# Mutations in a helical minibinder against a flagellar protein

A lone tyrosine stands out among the aliphatic, polar and charged residues of a largely helical site on the target, a flagellar basal-body/hook protein C-terminal domain-containing protein from Alphaproteobacteria. All structures and binding effects here are model predictions, and experiments might show otherwise.

Target sequence: MALERVLTTAVSGLKANAKKAQVSATNIVNQNTAGYKAVQVQTVSRNAGTFAGSNGKGSGVVAELVAGSQAVDVALEFTRLIEAEAAYKANAAVIRTSEEIQRKAVNLIA

Starting binder sequence: MSFEELRKEARELIKEIKEEFRSIRKALIALYKREKERAKENGGSPESTKKVRIIYFVARFFRSLIESI

Backbone model:
């Protein structure tokens, strides 16, 4: 169902961007830790399936952690935080909208 | 999986994300306080002062994330 697919995609994006924000914050706070290398995050387009860690096929994104070989670039990490925040908020708005559409549809039938 | 079960799982995941973000923000505030004290010990050097401001800004981002859901 289209609404189910929209919700699944938005929640996968929320989770992925939450992870990206967490990783960037970790990189920033460890910038002066001896030997620390920035952890990279790749957003991979794949089937999100269920939210409970299913690896199904379809629309959605997953954040994958990649061990880095570079020192922390704080300016880059702030850019990634800002991007993750914007994407997170966009997905949160989609989730709120899909729940509102569902409530209206149920009320119309009832 | 029914749409109602999907909605319930989504709501639970959002709650878990909020709790994780609150924990991260709490840790960042604790780090901010420690680094602020270290900056005083270093005479307020530009590098130590910049680190303190960076930690504060990161904590603000997590507050914004928590409030958006």
């Amino acid at each position: 169902m289209a609404l189910e697919r929209v919700l699944t995609t938005a929640v996968s994006g929320l989770k992925a961007n939450a992870k990206k924000a967490q990783v960037s914050a970790t990189n920033i706070v460890n910038q002066n830790t001896a030997g620390y290398k920035a952890v990279q995050v790749q957003t991979v387009s794949r089937n999100a399936g269920t939210f409970a860690g299913s690896n199904g096929k379809g629309s959605g994104v997953v954040a994958e952690l990649v061990a880095g070989s570079q020192a922390v670039d704080v300016a880059l990490e702030f850019t990634r935080l800002i991007e993750a925040e914007a994407a997170y908020k966009a997905n949160a708005a989609v989730i709120r909208t899909s729940e509102e559409i569902q409530r209206k549809a149920v009320n119309l039938i009832a | 999986m029914s749409f109602e079960e999907l909605r319930k799982e989504a709501r639970e995941l959002i709650k878990e994300i909020k709790e994780e973000f609150r924990s991260i923000r709490k840790a960042l505030i604790a780090l901010y306080k420690r680094e602020k004290e270290r900056a005083k010990e270093n005479g307020g050097s530009p590098e130590s002062t910049k680190k303190v401001r960076i930690i504060y800004f990161v904590a603000r981002f997590f507050r914004s994330l928590i409030e958006s859901i």

The 69-residue binder lays two helices across the site, and both touch that tyrosine, target Tyr88. Each candidate is built on and compared with the current lead, initially the starting binder.

## 1. L65A

Modeling suggests that the binder loses affinity upon L65A. In the binder's second helix, Leu65 packs against target Glu85 and Tyr88. Alanine keeps the Tyr88 contact and a backbone hydrogen bond to it but no longer reaches Glu85, and packing shifts elsewhere. The shorter side chain probably leaves this spot underfilled.

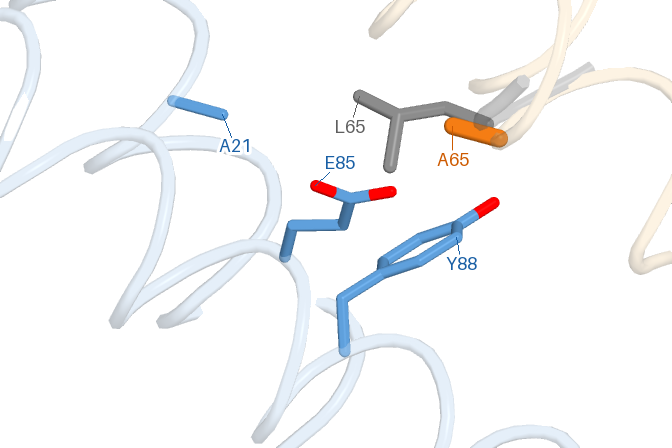
L65A beside target Ala21, Glu85 and Tyr88, with the old side chain gray, the new one orange and target residues blue. Dashes in these pictures mark polar contacts in a single prediction; only those that persist from model to model count as bonds in the text.

## 2. E9D and I17V

Once E9D and I17V are in the first helix, predicted affinity is lower. Binder Glu9 only grazes target Phe51 and Ala52, and aspartate makes no lasting contact. Binder Ile17 rests on target Leu14, whereas valine merely brushes target Ala18. Lost hydrophobic packing is a plausible cause, though the two mutations are not separated.

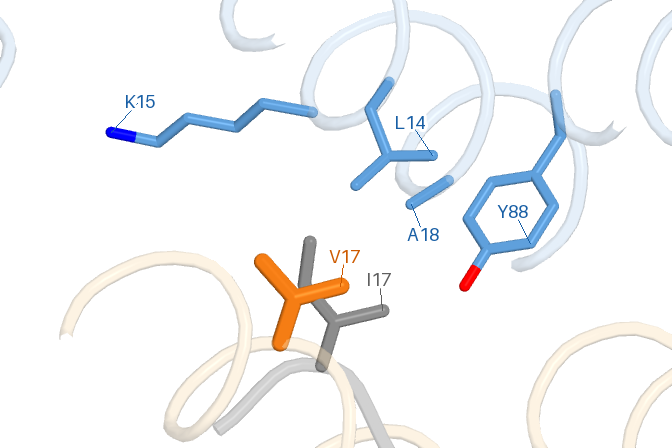
I17V with target Leu14, Lys15, Ala18 and Tyr88.

## 3. K50R

With K50R, binding holds steady, per the model. Neither lysine nor arginine at this second-helix position engages the target consistently. A salt bridge from binder Arg7 to target Glu99 disappears without evident cost.

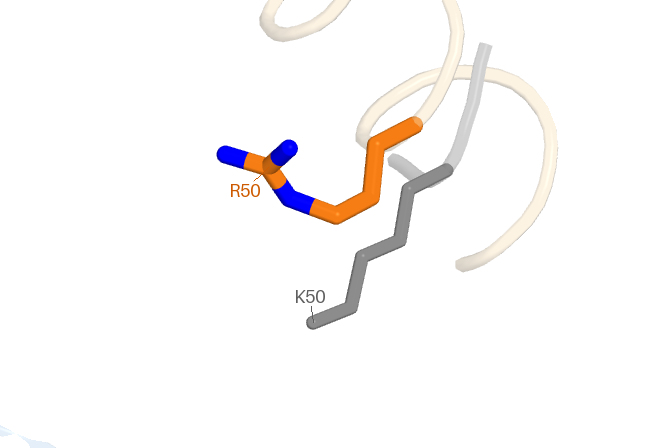
K50R, with no target residue near enough to be drawn.

## 4. L6P

If L6P is introduced, the prediction is essentially no change in binding. Binder Leu6 lies against target Glu4, Leu7 and Phe51, while proline retains only Glu4. The salt bridges from binder Arg7 and Arg11 to target Glu99 also go. Proline usually disturbs helices but may be tolerable this near the N-terminus.

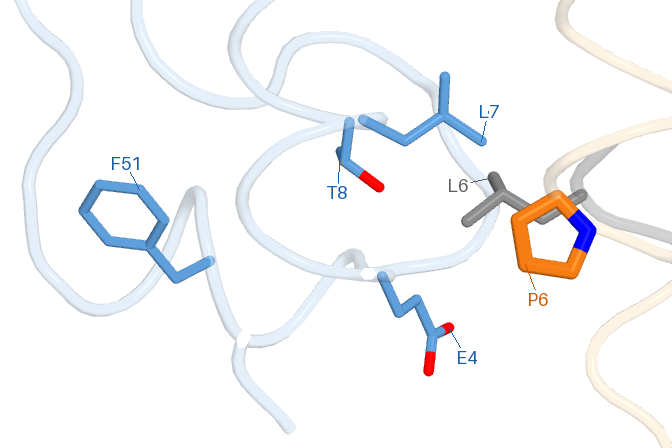
L6P with target Glu4, Leu7, Thr8 and Phe51.

## 5. F21Y

Modeling indicates that F21Y costs the binder affinity. In the first helix, Phe21 sits against target Ala18 and Tyr88. Tyrosine keeps both contacts and adds a hydrogen bond to the Ala18 backbone, but binder Ile14 leaves target Ile95 and binder Ile69 leaves target Ala92. The new bond may not repay the cost of accommodating a hydroxyl in a mostly nonpolar patch.

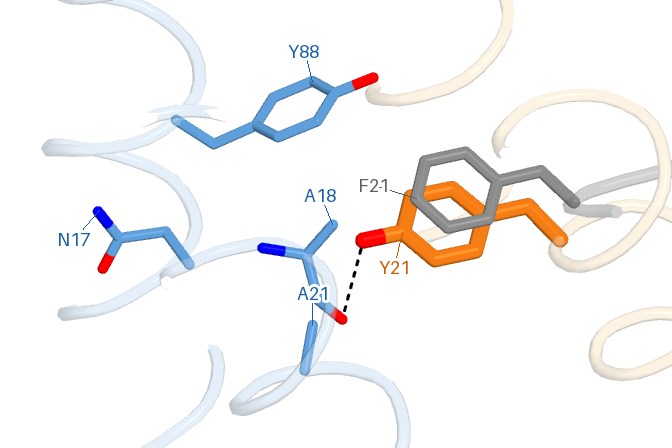
F21Y with target Asn17, Ala18, Ala21 and Tyr88.

## 6. E9Q

With E9Q in the sequence, computed affinity is about the same. Glutamine removes the charge of binder Glu9 and loses its glancing contacts with target Phe51 and Ala52. This position appears peripheral, which hints that I17V drives the loss in candidate 2.

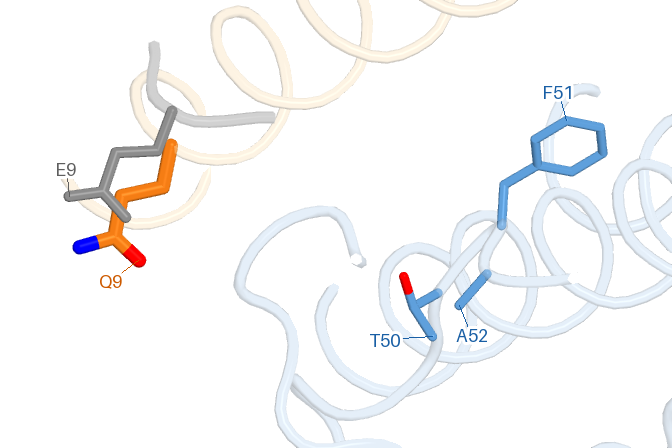
E9Q with target Thr50, Phe51 and Ala52.

## 7. S68A

On trying S68A, modeled binding rises. Near the binder's C-terminus, Ser68 packs against target Tyr88. Alanine leans on target Lys89 instead and keeps a backbone hydrogen bond to target Arg96. Several contacts elsewhere are lost, so the contacts offer no clear explanation, although alanine's stronger helix preference may help. This candidate becomes the current lead.

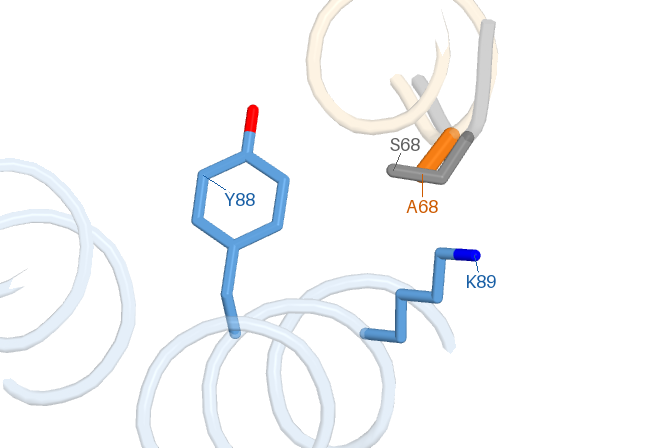
S68A with target Tyr88 and Lys89.

## 8. I14E

If I14E is added, the predicted result is improved binding. In the current lead, binder Ile14 touches target Leu14. Glutamate instead forms a salt bridge with target Arg96, which loses its hydrogen bond to the binder Ala68 backbone. Binder Phe3 also extends its packing to target Ser98 and Glu99. Charge pairing probably accounts for the gain, even though binder Arg11 now lies near the like-charged Arg96. I14E joins S68A in the current lead.

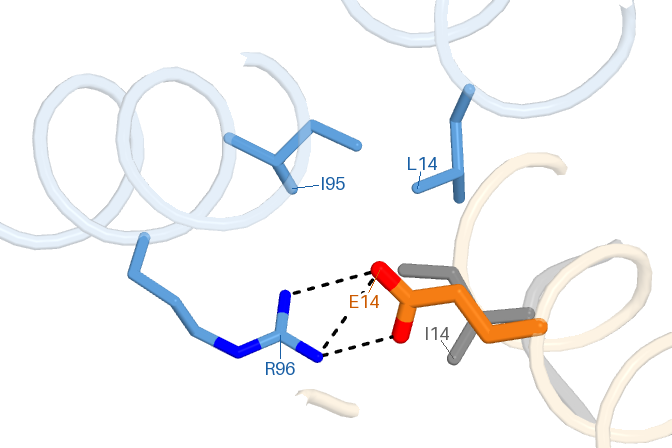
I14E with target Leu14, Ile95 and Arg96.

## 9. A68E

Modeling suggests that the binder loses a great deal of affinity upon A68E. In the current lead, Ala68 contacts both target Tyr88 and Lys89. Glutamate touches only Lys89 and forms no salt bridge with it. Tyr88 also loses its backbone hydrogen bond with binder Leu65 and its packing with binder Ile69. A larger, charged side chain seems to unseat this end of the helix.

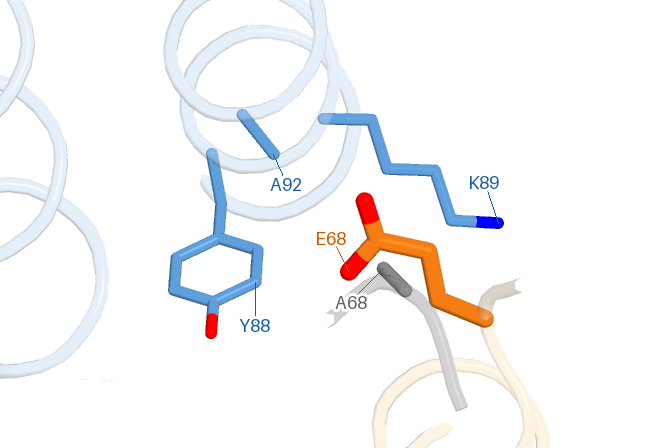
A68E with target Tyr88, Lys89 and Ala92.

## 10. L6K

Once L6K is in place, expected affinity is roughly unchanged. Binder Leu6 now packs against target Glu4 and Thr8, whereas lysine only skims target Leu7 and Thr8. Together with L6P, this suggests that the leucine contributes little.

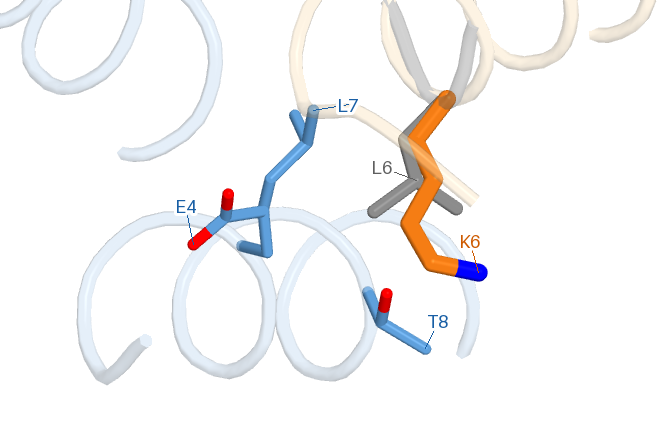
L6K with target Glu4, Leu7 and Thr8.

## 11. F3P

With F3P, binding drops sharply, per the model. At the start of the first helix, binder Phe3 nestles among target Leu3, Glu4, Leu7, Ser98, Glu99 and Gln102. Proline holds none of these, and a new hydrogen bond from binder Arg7 to target Gln102 does not compensate. Since proline is tolerated nearby at binder position 6, losing the ring's broad packing is the likelier cause, though a backbone effect remains possible.

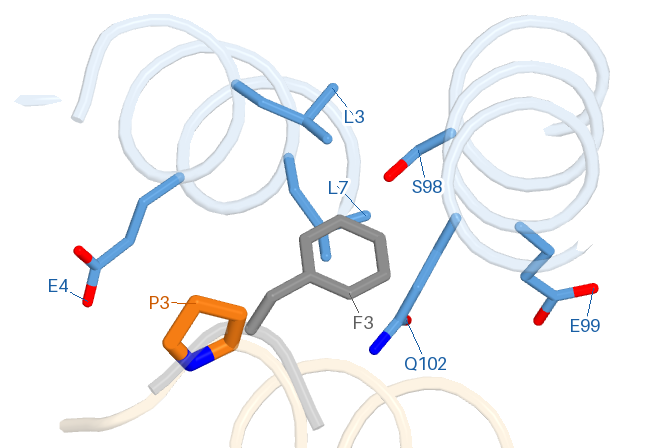
F3P with target Leu3, Glu4, Leu7, Ser98, Glu99 and Gln102.

## 12. R7W

If R7W is introduced, the model predicts no real change in binding. Binder Arg7 rests on target Glu99, and tryptophan spreads further, onto target Leu7 and Ile95. Meanwhile, binder Arg11 loses its salt bridge to Glu99 and binder Ala68 loses contact with target Tyr88. These gains and losses may cancel.

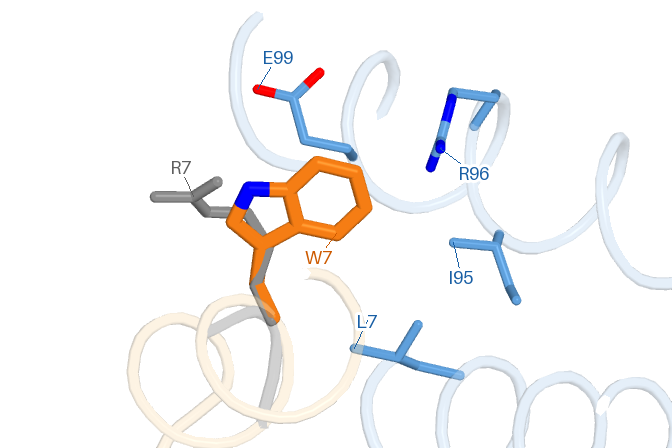
R7W with target Leu7, Ile95, Arg96 and Glu99.

## 13. K51R and F61I

Modeling suggests that the binder gains affinity upon K51R and F61I, both in the second helix. Binder Lys51 scarcely reaches target Asn32, whereas arginine hydrogen-bonds to the backbone of target Ile28 and Val29. At binder position 61, isoleucine keeps phenylalanine's contacts with target Leu81 and Glu85 and exchanges target Ile82 for Phe78. The guanidinium group may secure the end of a target helix, or the smaller hydrophobe may fit better, but neither mutation is tested alone. Both enter the current lead.

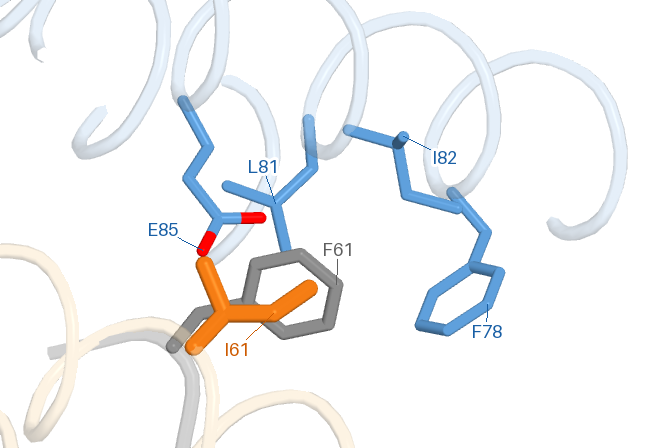
F61I with target Phe78, Leu81, Ile82 and Glu85.

## 14. E47L

After E47L, predicted affinity stays about level. Neither glutamate nor leucine makes a persistent target contact from this spot early in the second helix, so the added hydrophobic surface apparently has nothing to bury against.

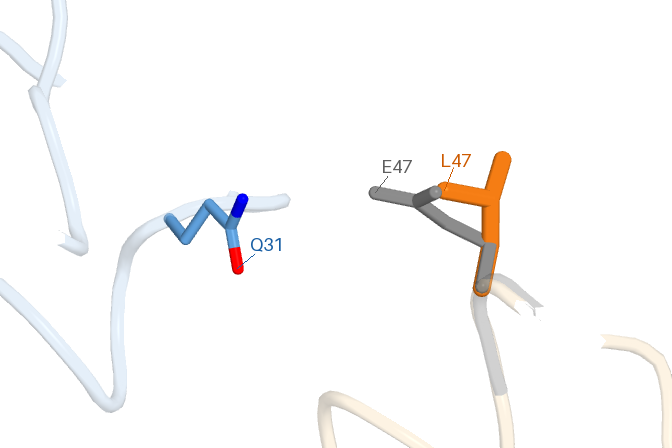
E47L with target Gln31.

## 15. M1F and E20D

On trying M1F and E20D, modeled binding holds steady. The binder's terminal Met1 brushes target Glu4, while phenylalanine settles on target Ala52 and Gly53. In the first helix, the shorter aspartate loses the hydrogen bond from binder Glu20 to target Gln22. The effects may offset each other, or both may be small.

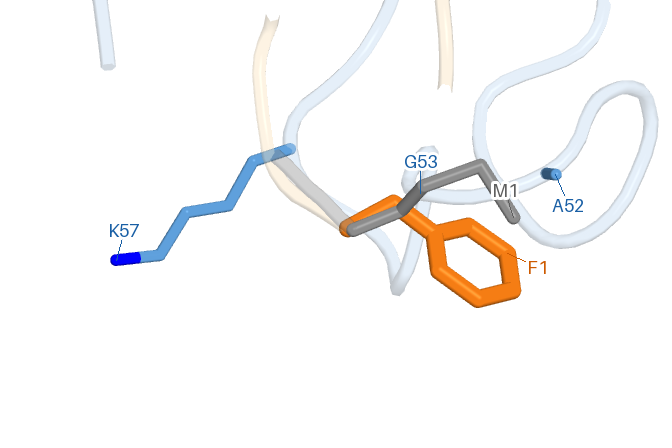
M1F with target Ala52, Gly53 and Lys57.

## 16. L28F

If L28F is introduced, the computed verdict is little or no change. In the first helix, binder Leu28 lightly touches target Val29, and phenylalanine packs against target Ala25. However, binder Arg51 loses its hydrogen bond to the Val29 backbone, and binder Val58 parts from target Ile28. The ring seems to trade existing contacts for new ones.

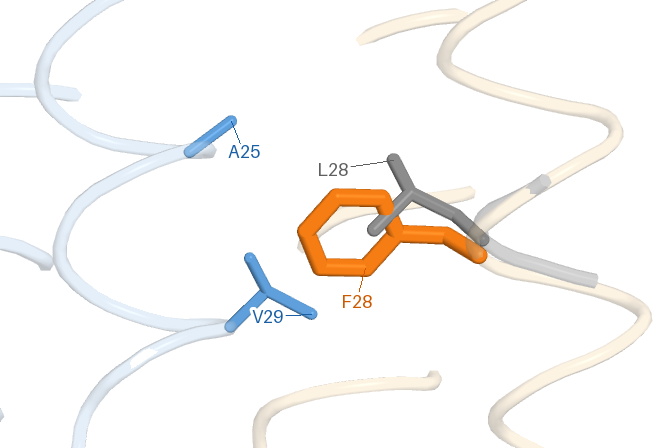
L28F with target Ala25 and Val29.

## The final design and what the target favors

Candidate 13 is the best overall, carrying I14E, K51R, F61I and S68A. It is predicted to bind far better than the starting binder, with a confidently modeled interface.

Final binder sequence: MSFEELRKEARELEKEIKEEFRSIRKALIALYKREKERAKENGGSPESTKRVRIIYFVARIFRSLIEAI

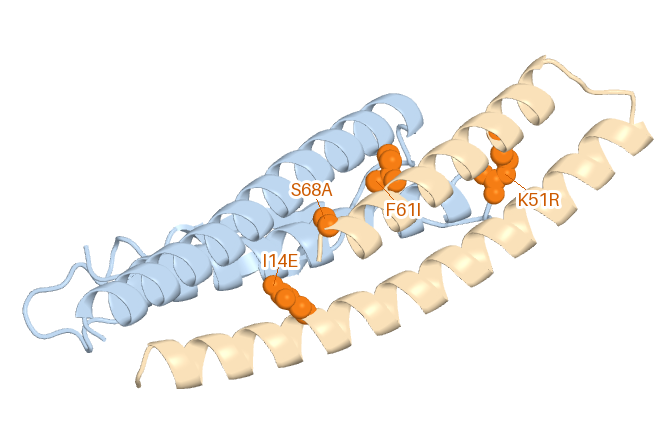
The whole final complex, with the target pale blue, the binder pale orange and side chains that differ from the start as orange spheres.

The predictions favor a large hydrophobic ring at binder position 3, among target Leu3, Leu7 and Gln102. Around target Tyr88, they favor phenylalanine at binder position 21, leucine at 65, alanine at 68 and probably isoleucine at 17. Target Arg96 is best met by an acidic side chain at binder position 14.

Arginine at binder position 51 and isoleucine at 61 are favored as a pair, the first bonding to the backbone of target Ile28 and Val29 and the second packing against target Phe78 and Leu81. Binder Val58 and Phe62 extend the hydrophobic face, and Ser64 hydrogen-bonds to target Glu85 and Lys89, though none of these is varied.

The predictions argue against proline at binder position 3, an added hydroxyl at 21, truncation at 65 and glutamate at 68. Binder positions 6, 7, 28, 47 and 50 accept the substitutions tried, as does position 9 with glutamine, and the salt bridges to target Glu99 appear dispensable.